# Editing a minibinder against 3-hydroxylacyl-ACP dehydratase

The starting design is a 63-residue minibinder directed at 3-hydroxylacyl-ACP dehydratase from Pseudomonadota. All structures here are models, and each effect on binding comes from computation rather than experiment.

Target sequence: MCLLDMVELWSKSEIVCRTSSHRFPDNPLRANGALGIGNGIEYAAQAMAVHGALLADQDETPAVGYLTSVRDVHWQRTRLDDISSDLTIRAERISGNNINILYNFAVLAEGATLLTGRASVMLNTENL

Starting design: QKKEEENYSINYLPNGEKVEVLDSEDYFKLVITDKNGKIIRELFLEKDDDDKVFFIYLPGYPI

This is the structural model for those sequences.
């Protein structure tokens, strides 16, 4: 299932995506019609996956990444489905090496932060 | 009344994957299962009583 509509920008350290899928009644992440704020972590995970794929095109392909922890999660709303504007999903690499990468992530709408957190990604290096 | 505080759904995707979501005042759980019954993505979050901070358990979450 692809939740993101497009990549607005990206660099070695950052990706910004946009989506309208939070408004879709048939979004598979809905429960009893509500798209709860916890689903924002899946949106962020998809943005990080896209970022890794884009970076791989510049260098040799890295191994599959794994989201190993999410910490410092804060939210300003309990649900996403009632937001009439598009969501912005931002993920920024704060640090890392060839094994572990730390991201700050955010879900935003209309310039307001809805969900933030910090994620660790472990790269599977067994292939090389 | 109690069930109205808990949102739960199972959704089946065209590719045979199953998406299960449980969202309550105390926790959030997302499980995606492939067509063979294997869990391929699992996220379990405990919600803090007083704060918006989650305790997060990720037994398998490839990206």
């Amino acid at each position: 299932m692809c939740l993101l509509d497009m990549v607005e920008l990206w660099s070695k350290s950052e990706i910004v995506c946009r989506t309208s899928s939070h408004r879709f009644p048939d979004n598979p992440l809905r429960a009893n019609g509500a798209l709860g704020i916890g689903n924002g972590i899946e949106y962020a995970a998809q943005a990080m996956a896209v970022h890794g794929a884009l970076l791989a095109d510049q260098d040799e392909t890295p191994a599959v990444g794994y989201l190993t922890s999410v910490r410092d999660v804060h939210w300003q709303r309990t649900r996403l489905d009632d937001i009439s504007s598009d969501l912005t999903i931002r993920a920024e690499r704060i640090s890392g090496n060839n094994i572990n990468i730390l991201y700050n992530f955010a879900v935003l709408a209309e310039g307001a932060t809805l969900l933030t957190g910090r994620a660790s990604v472990m790269l599977n290096t067994e292939n090389l | 009344q109690k069930k109205e505080e808990e949102n739960y759904s199972i959704n089946y995707l065209p590719n045979g994957e199953k998406v299960e979501v449980l969202d309550s005042e105390d926790y959030f759980k997302l499980v995606i299962t492939d067509k063979n019954g294997k869990i391929i993505r699992e996220l379990f979050l405990e919600k803090d009583d007083d704060d918006k901070v989650f305790f997060i358990y990720l037994p398998g979450y490839p990206i």

The binder's first two strands cover the target's P28–N32 loop. Its third and fourth strands lay F28, L30, R41, L43 and L45 against the target helix bearing G38, I41 and E42. Its fifth strand and adjoining loops follow the target's G65–W75 stretch, ending at I63. Residues below are the binder's unless marked as the target's.

1. Here's what F28Y/I63A does to this binder: it sharply lowers predicted affinity. No reliable pose emerges. In the start, F28 rests against target G38 and N39, while I63 nestles among target A45, A49, G65 and V121. Alanine could leave that hydrophobic site underfilled, and tyrosine's hydroxyl could crowd the helix.

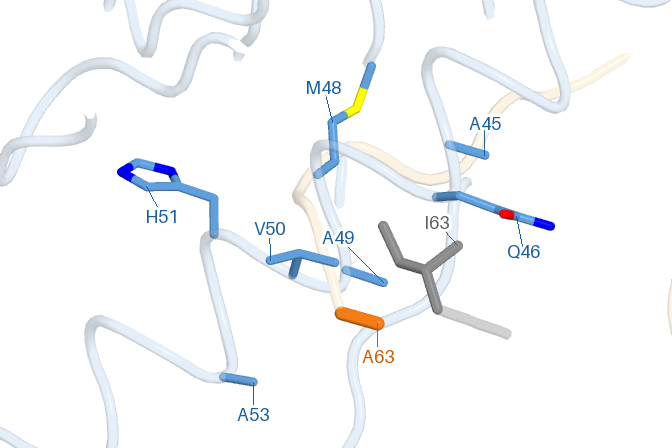
Close-up of I63A laid onto the earlier pose near target A45 and A49, with the old side chain gray, the new one orange and target residues blue. Dashes in these pictures mark polar contacts in a single prediction; only those that persist from model to model count as bonds in the text.

2. In the models, D23I/F54L appears to compromise binding severely, leaving the binder's placement uncertain. D23, on the second strand, only grazes target G36, while F54, on the fifth, meets target V73 and W75. Both replacements are aliphatic, but the contacts do not reveal which does the harm.

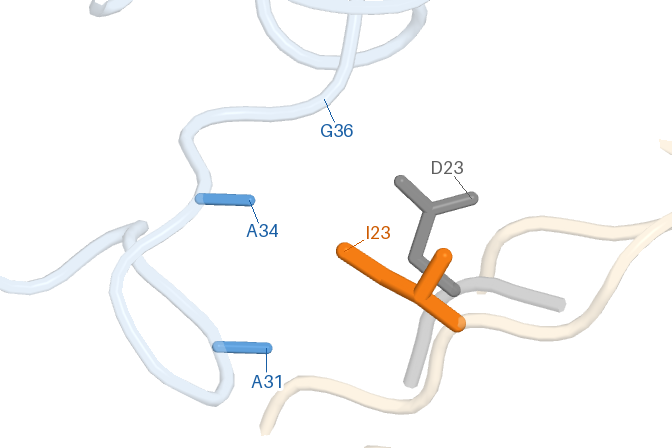
Close-up of D23I with target A31, A34 and G36.

3. In terms of predicted binding, N11T/S24T is neither a gain nor a loss. Threonine still touches target P28 but drops N11's hydrogen bond to its backbone, and loop position 24 makes no lasting contact either way. N7 and S9 lose contacts, but new bonds from K2, E4 and S9 to the target loop's backbone may compensate.

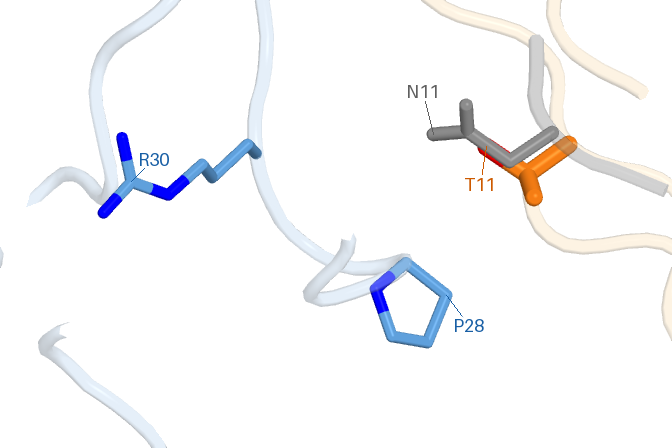
Close-up of N11T with target P28 and R30.

4. The thing to know about L45K/K52R is that it greatly weakens the modelled interaction. No dependable pose is found. L45, on the fourth strand, lies against target I41, where a charge may be unwelcome. Arginine keeps K52's charge, but its broader tip may fit differently beside target H74 and W75.

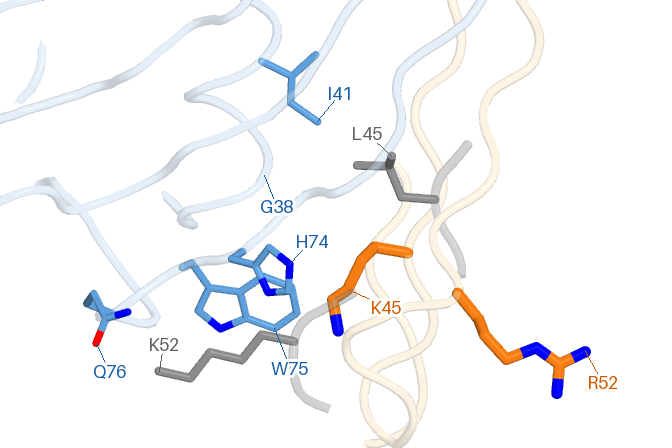
Close-up of L45K/K52R laid onto the earlier pose, with target I41, H74 and W75.

5. When Y8F/K52Y is introduced into the best design so far, predicted binding declines. Position 8 skims target A31 and N32 with either ring. K52 contacts target H74 and hydrogen-bonds to the backbone of target W75, whereas tyrosine merely brushes target V73. Y61 also loses its backbone bond to target L67, suggesting a wider loosening.

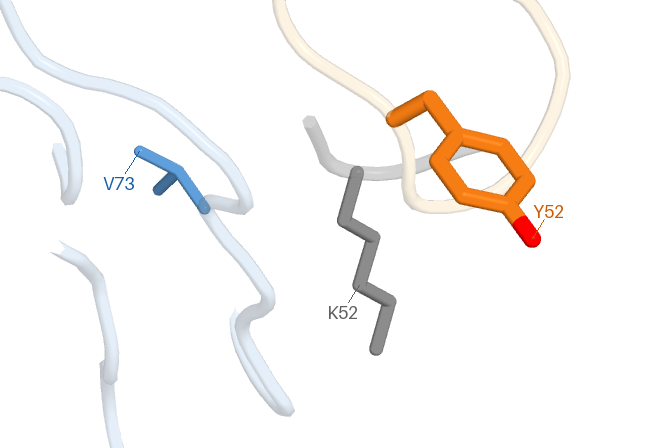
Close-up of K52Y near target V73, with the old binder laid onto the new pose.

6. Here's what N7F/L30I does: it lowers computed affinity. Phenylalanine keeps N7's neighbors, target A31 and N32. Isoleucine at 30 still meets target L29 but no longer target E42, against which R41 also stops packing. Branching closer to the backbone may shorten its reach toward the helix, though N7F could contribute too.

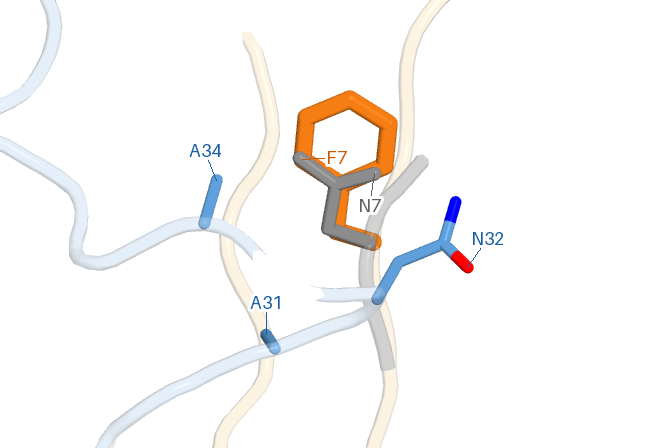
Close-up of N7F with target A31, N32 and A34.

7. In the models, F54V/I63L appears to boost binding substantially. Valine gives up F54's contacts with target V73 and W75. Leucine keeps the backbone bond to target G65 and still meets target A45 and V121, while trading target A49 for V64, Y66 and L67. Its shape may suit this hydrophobic site better, although neither edit is tested alone. Both carry forward in the new best design so far.

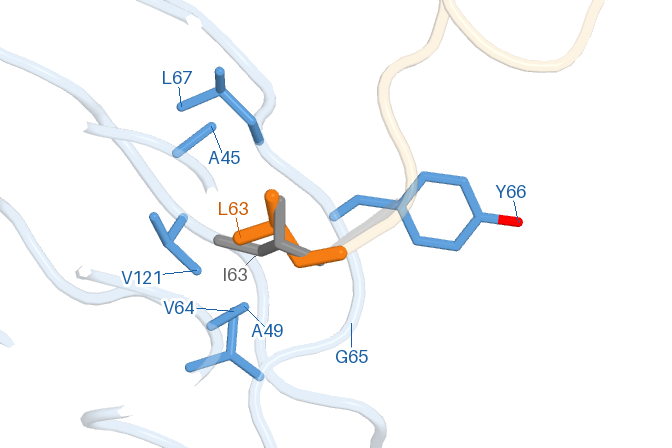
Close-up of I63L with target A45, V64, Y66, L67 and V121.

8. In terms of predicted binding, I56V/P62R is an improvement. The smaller valine retains target V70 and releases target V73. Arginine lies against target Y66 as proline did, but frees the backbone and could offer the ring a positive charge. Elsewhere, D51 gains a hydrogen bond to target W75, and R41 packs against target E42 again. Credit cannot be divided, and both edits join the best design so far.

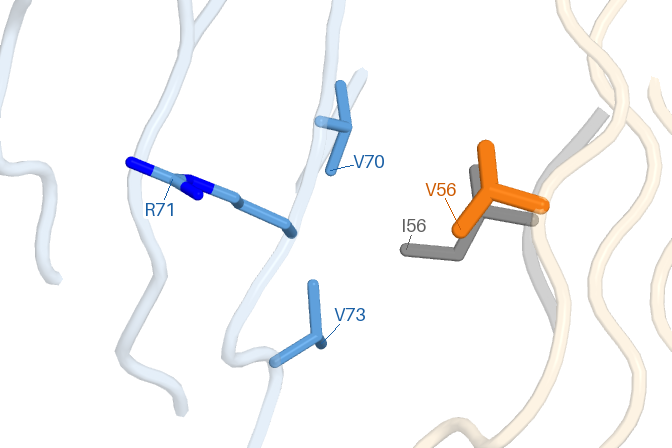
Close-up of I56V with target V70, R71 and V73.

9. The thing to know about F28I/V53S is that it weakens the predicted interaction. Isoleucine scarcely reaches target G38 and loses target N39. Serine, in the loop before the fifth strand, adds a hydrogen bond to the backbone of target V73 but loses V53's contact with target W75. The extra bond seems not to repay the lost packing.

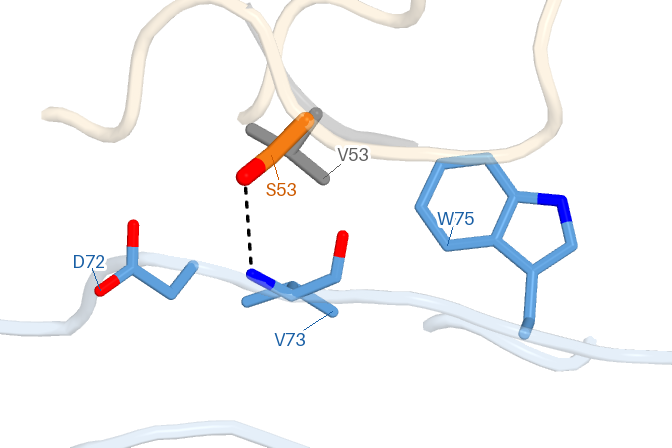
Close-up of V53S with target D72, V73 and W75.

10. When N7Y/Y61F is introduced, modelled binding declines steeply. Both positions keep packing contacts, and F61 retains the backbone bond to target L67. However, N7's hydrogen bond to target N32 disappears, as does Y61's to target E42. Phenylalanine has no hydroxyl to offer that carboxylate, and these polar losses plausibly explain the drop.

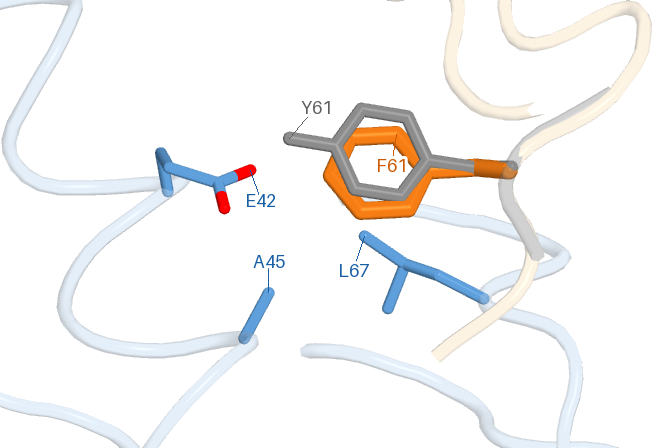
Close-up of Y61F with target E42, A45 and L67.

11. Here's what D51E/Y61R does: it greatly lowers predicted affinity. D51 holds target W75 through packing and hydrogen bonds, while Y61 bridges target E42 and L67. Neither replacement keeps a stable contact. Glutamate preserves the charge and arginine could in principle pair with target E42, so geometry seems to matter more than charge here.

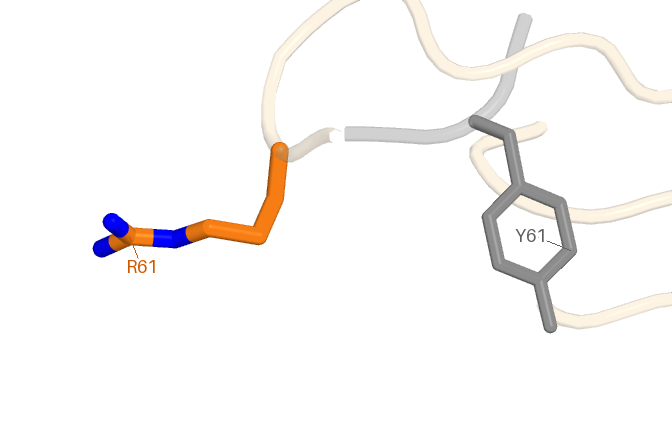
Close-up of Y61R, with the old binder laid onto the new pose and no target residue near enough to draw.

12. In the models, Y8V/R62Y appears to compromise binding badly, with no trustworthy placement. Y8 only grazes target A31, while R62 lies along target Y66. A rigid ring may fit there less well than a flexible chain, or valine may disturb the binder's first strand. The contacts cannot decide.

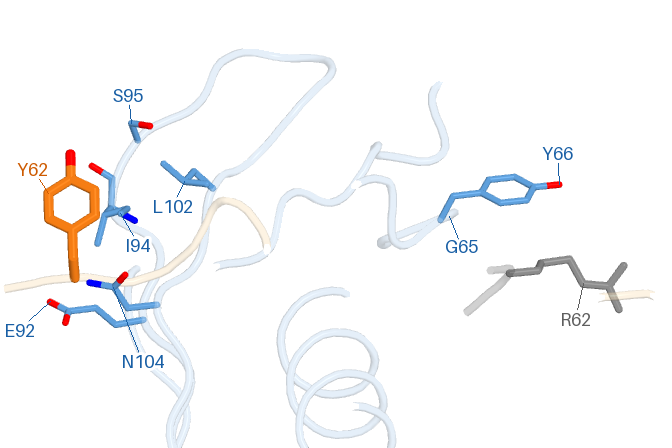
Close-up of R62Y laid onto the earlier pose, with target G65, Y66 and E92.

13. In terms of predicted binding, F28E/L63F is a long step backward, and the pose is unresolved. Glutamate puts a charge where a ring covered target G38, not far from acidic target E42. Phenylalanine may be too bulky for leucine's place among target A45, V64, Y66 and L67.

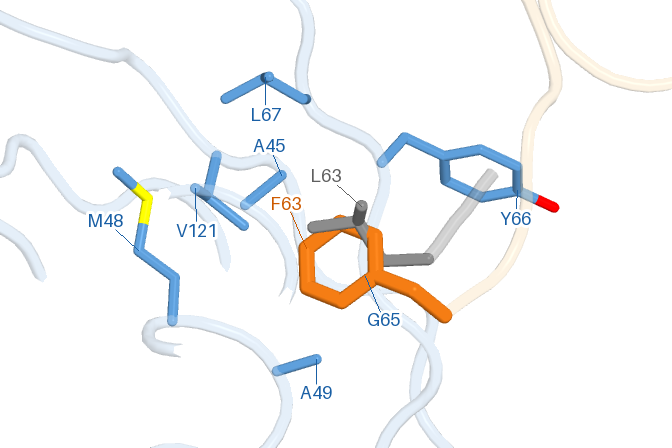
Close-up of L63F with target A45, Y66, L67 and V121.

14. The thing to know about N11T/R62P is that it greatly weakens the computed interaction. Threonine again loses the bond to the backbone of target P28, and the restored proline only skims target G65 and Y66. Since N11T was tolerated in mutant 3, suspicion falls on proline, though the surrounding design has changed.

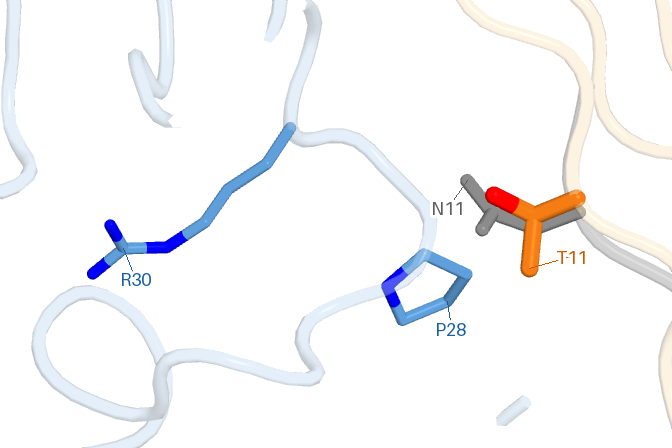
Close-up of N11T with target P28 and R30.

15. When F28H/L45S is introduced, predicted binding falls sharply. Histidine preserves contact with target G38 and N39, but small, polar serine abandons target I41, and D51's hold on target W75 loosens. Lost hydrophobic cover is a likely cause, consistent with mutant 4, though histidine's polarity may also cost something.

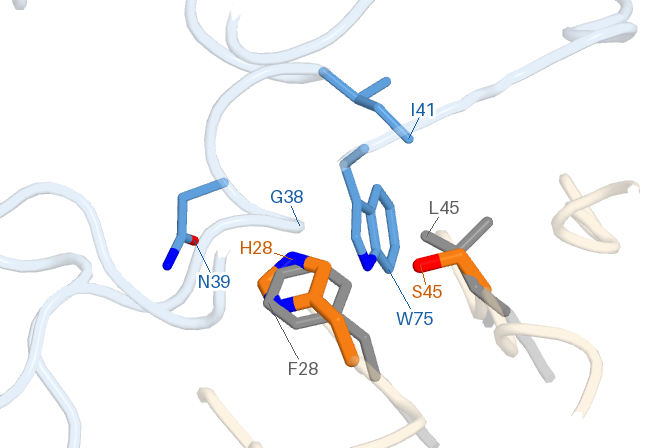
Close-up of F28H/L45S with target G38, N39, I41 and W75.

16. Here's what N11R/D51K does: it lowers modelled affinity. Arginine adds contact with target R30 and moves its hydrogen bond there from the backbone of target P28. Lysine keeps the backbone pairing with target W75 but loses D51's additional hydrogen bond. That loss, or placing like charges together at target R30, may outweigh the added contact.

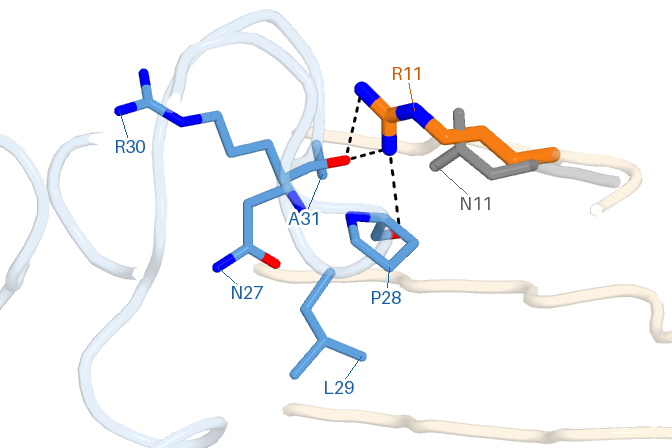
Close-up of N11R with target P28, L29 and R30.

17. In the models, N7T/F28N appears to compromise binding heavily, and no convincing pose remains. Threonine may be too short to reproduce N7's bond to target N32. Asparagine cannot supply the broad, nonpolar face that F28 presents to target G38 and N39.

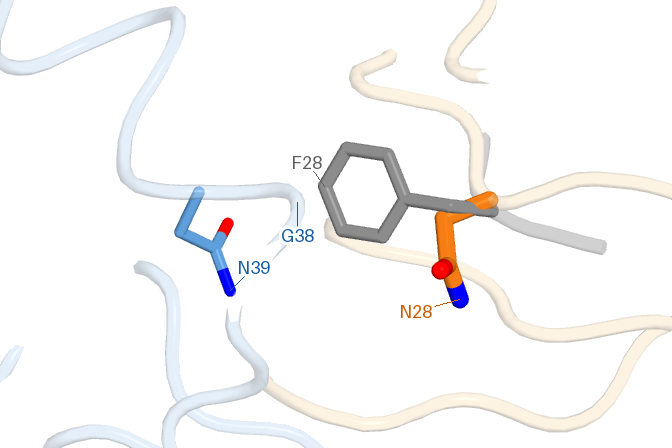
Close-up of F28N laid onto the earlier pose, with target G38 and N39.

The overall best is mutant 8, which carries F54V/I56V/P62R/I63L. It is predicted to bind far better than the start, with a confidently modelled interface.

Final design: QKKEEENYSINYLPNGEKVEVLDSEDYFKLVITDKNGKIIRELFLEKDDDDKVVFVYLPGYRL

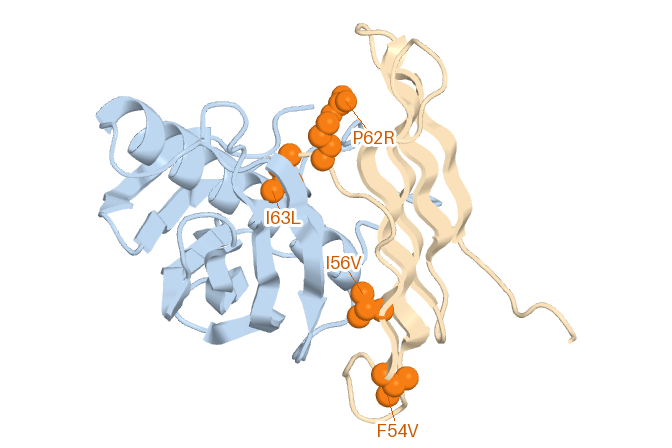
The final complex, with the target pale blue, the binder pale orange and side chains that differ from the start as orange spheres.

Because edits came in pairs, preferences at single positions are inferences. Along the target's G65–W75 stretch, the predictions favor leucine at 63, arginine at 62 beside target Y66, and compact valines at 54 and 56. They also favor keeping D51, K52 and V53 beside target V73–W75, and the backbone bonds from positions 51, 53, 61 and 63.

Against the target helix, they favor phenylalanine at 28 over target G38, leucines at 30 and 45, and Y61's hydroxyl directed at target E42, alongside the untested R41 salt bridge. At the target's P28–N32 loop, small hydrogen-bonding side chains such as N7 and S9 fit, with some latitude at 11.

The predictions argue against polar or charged replacements at 28 and 45, a tiny or aromatic residue at 63, proline at 62 in the final design, and edits that sacrifice the hydrogen bonds to target E42 or W75.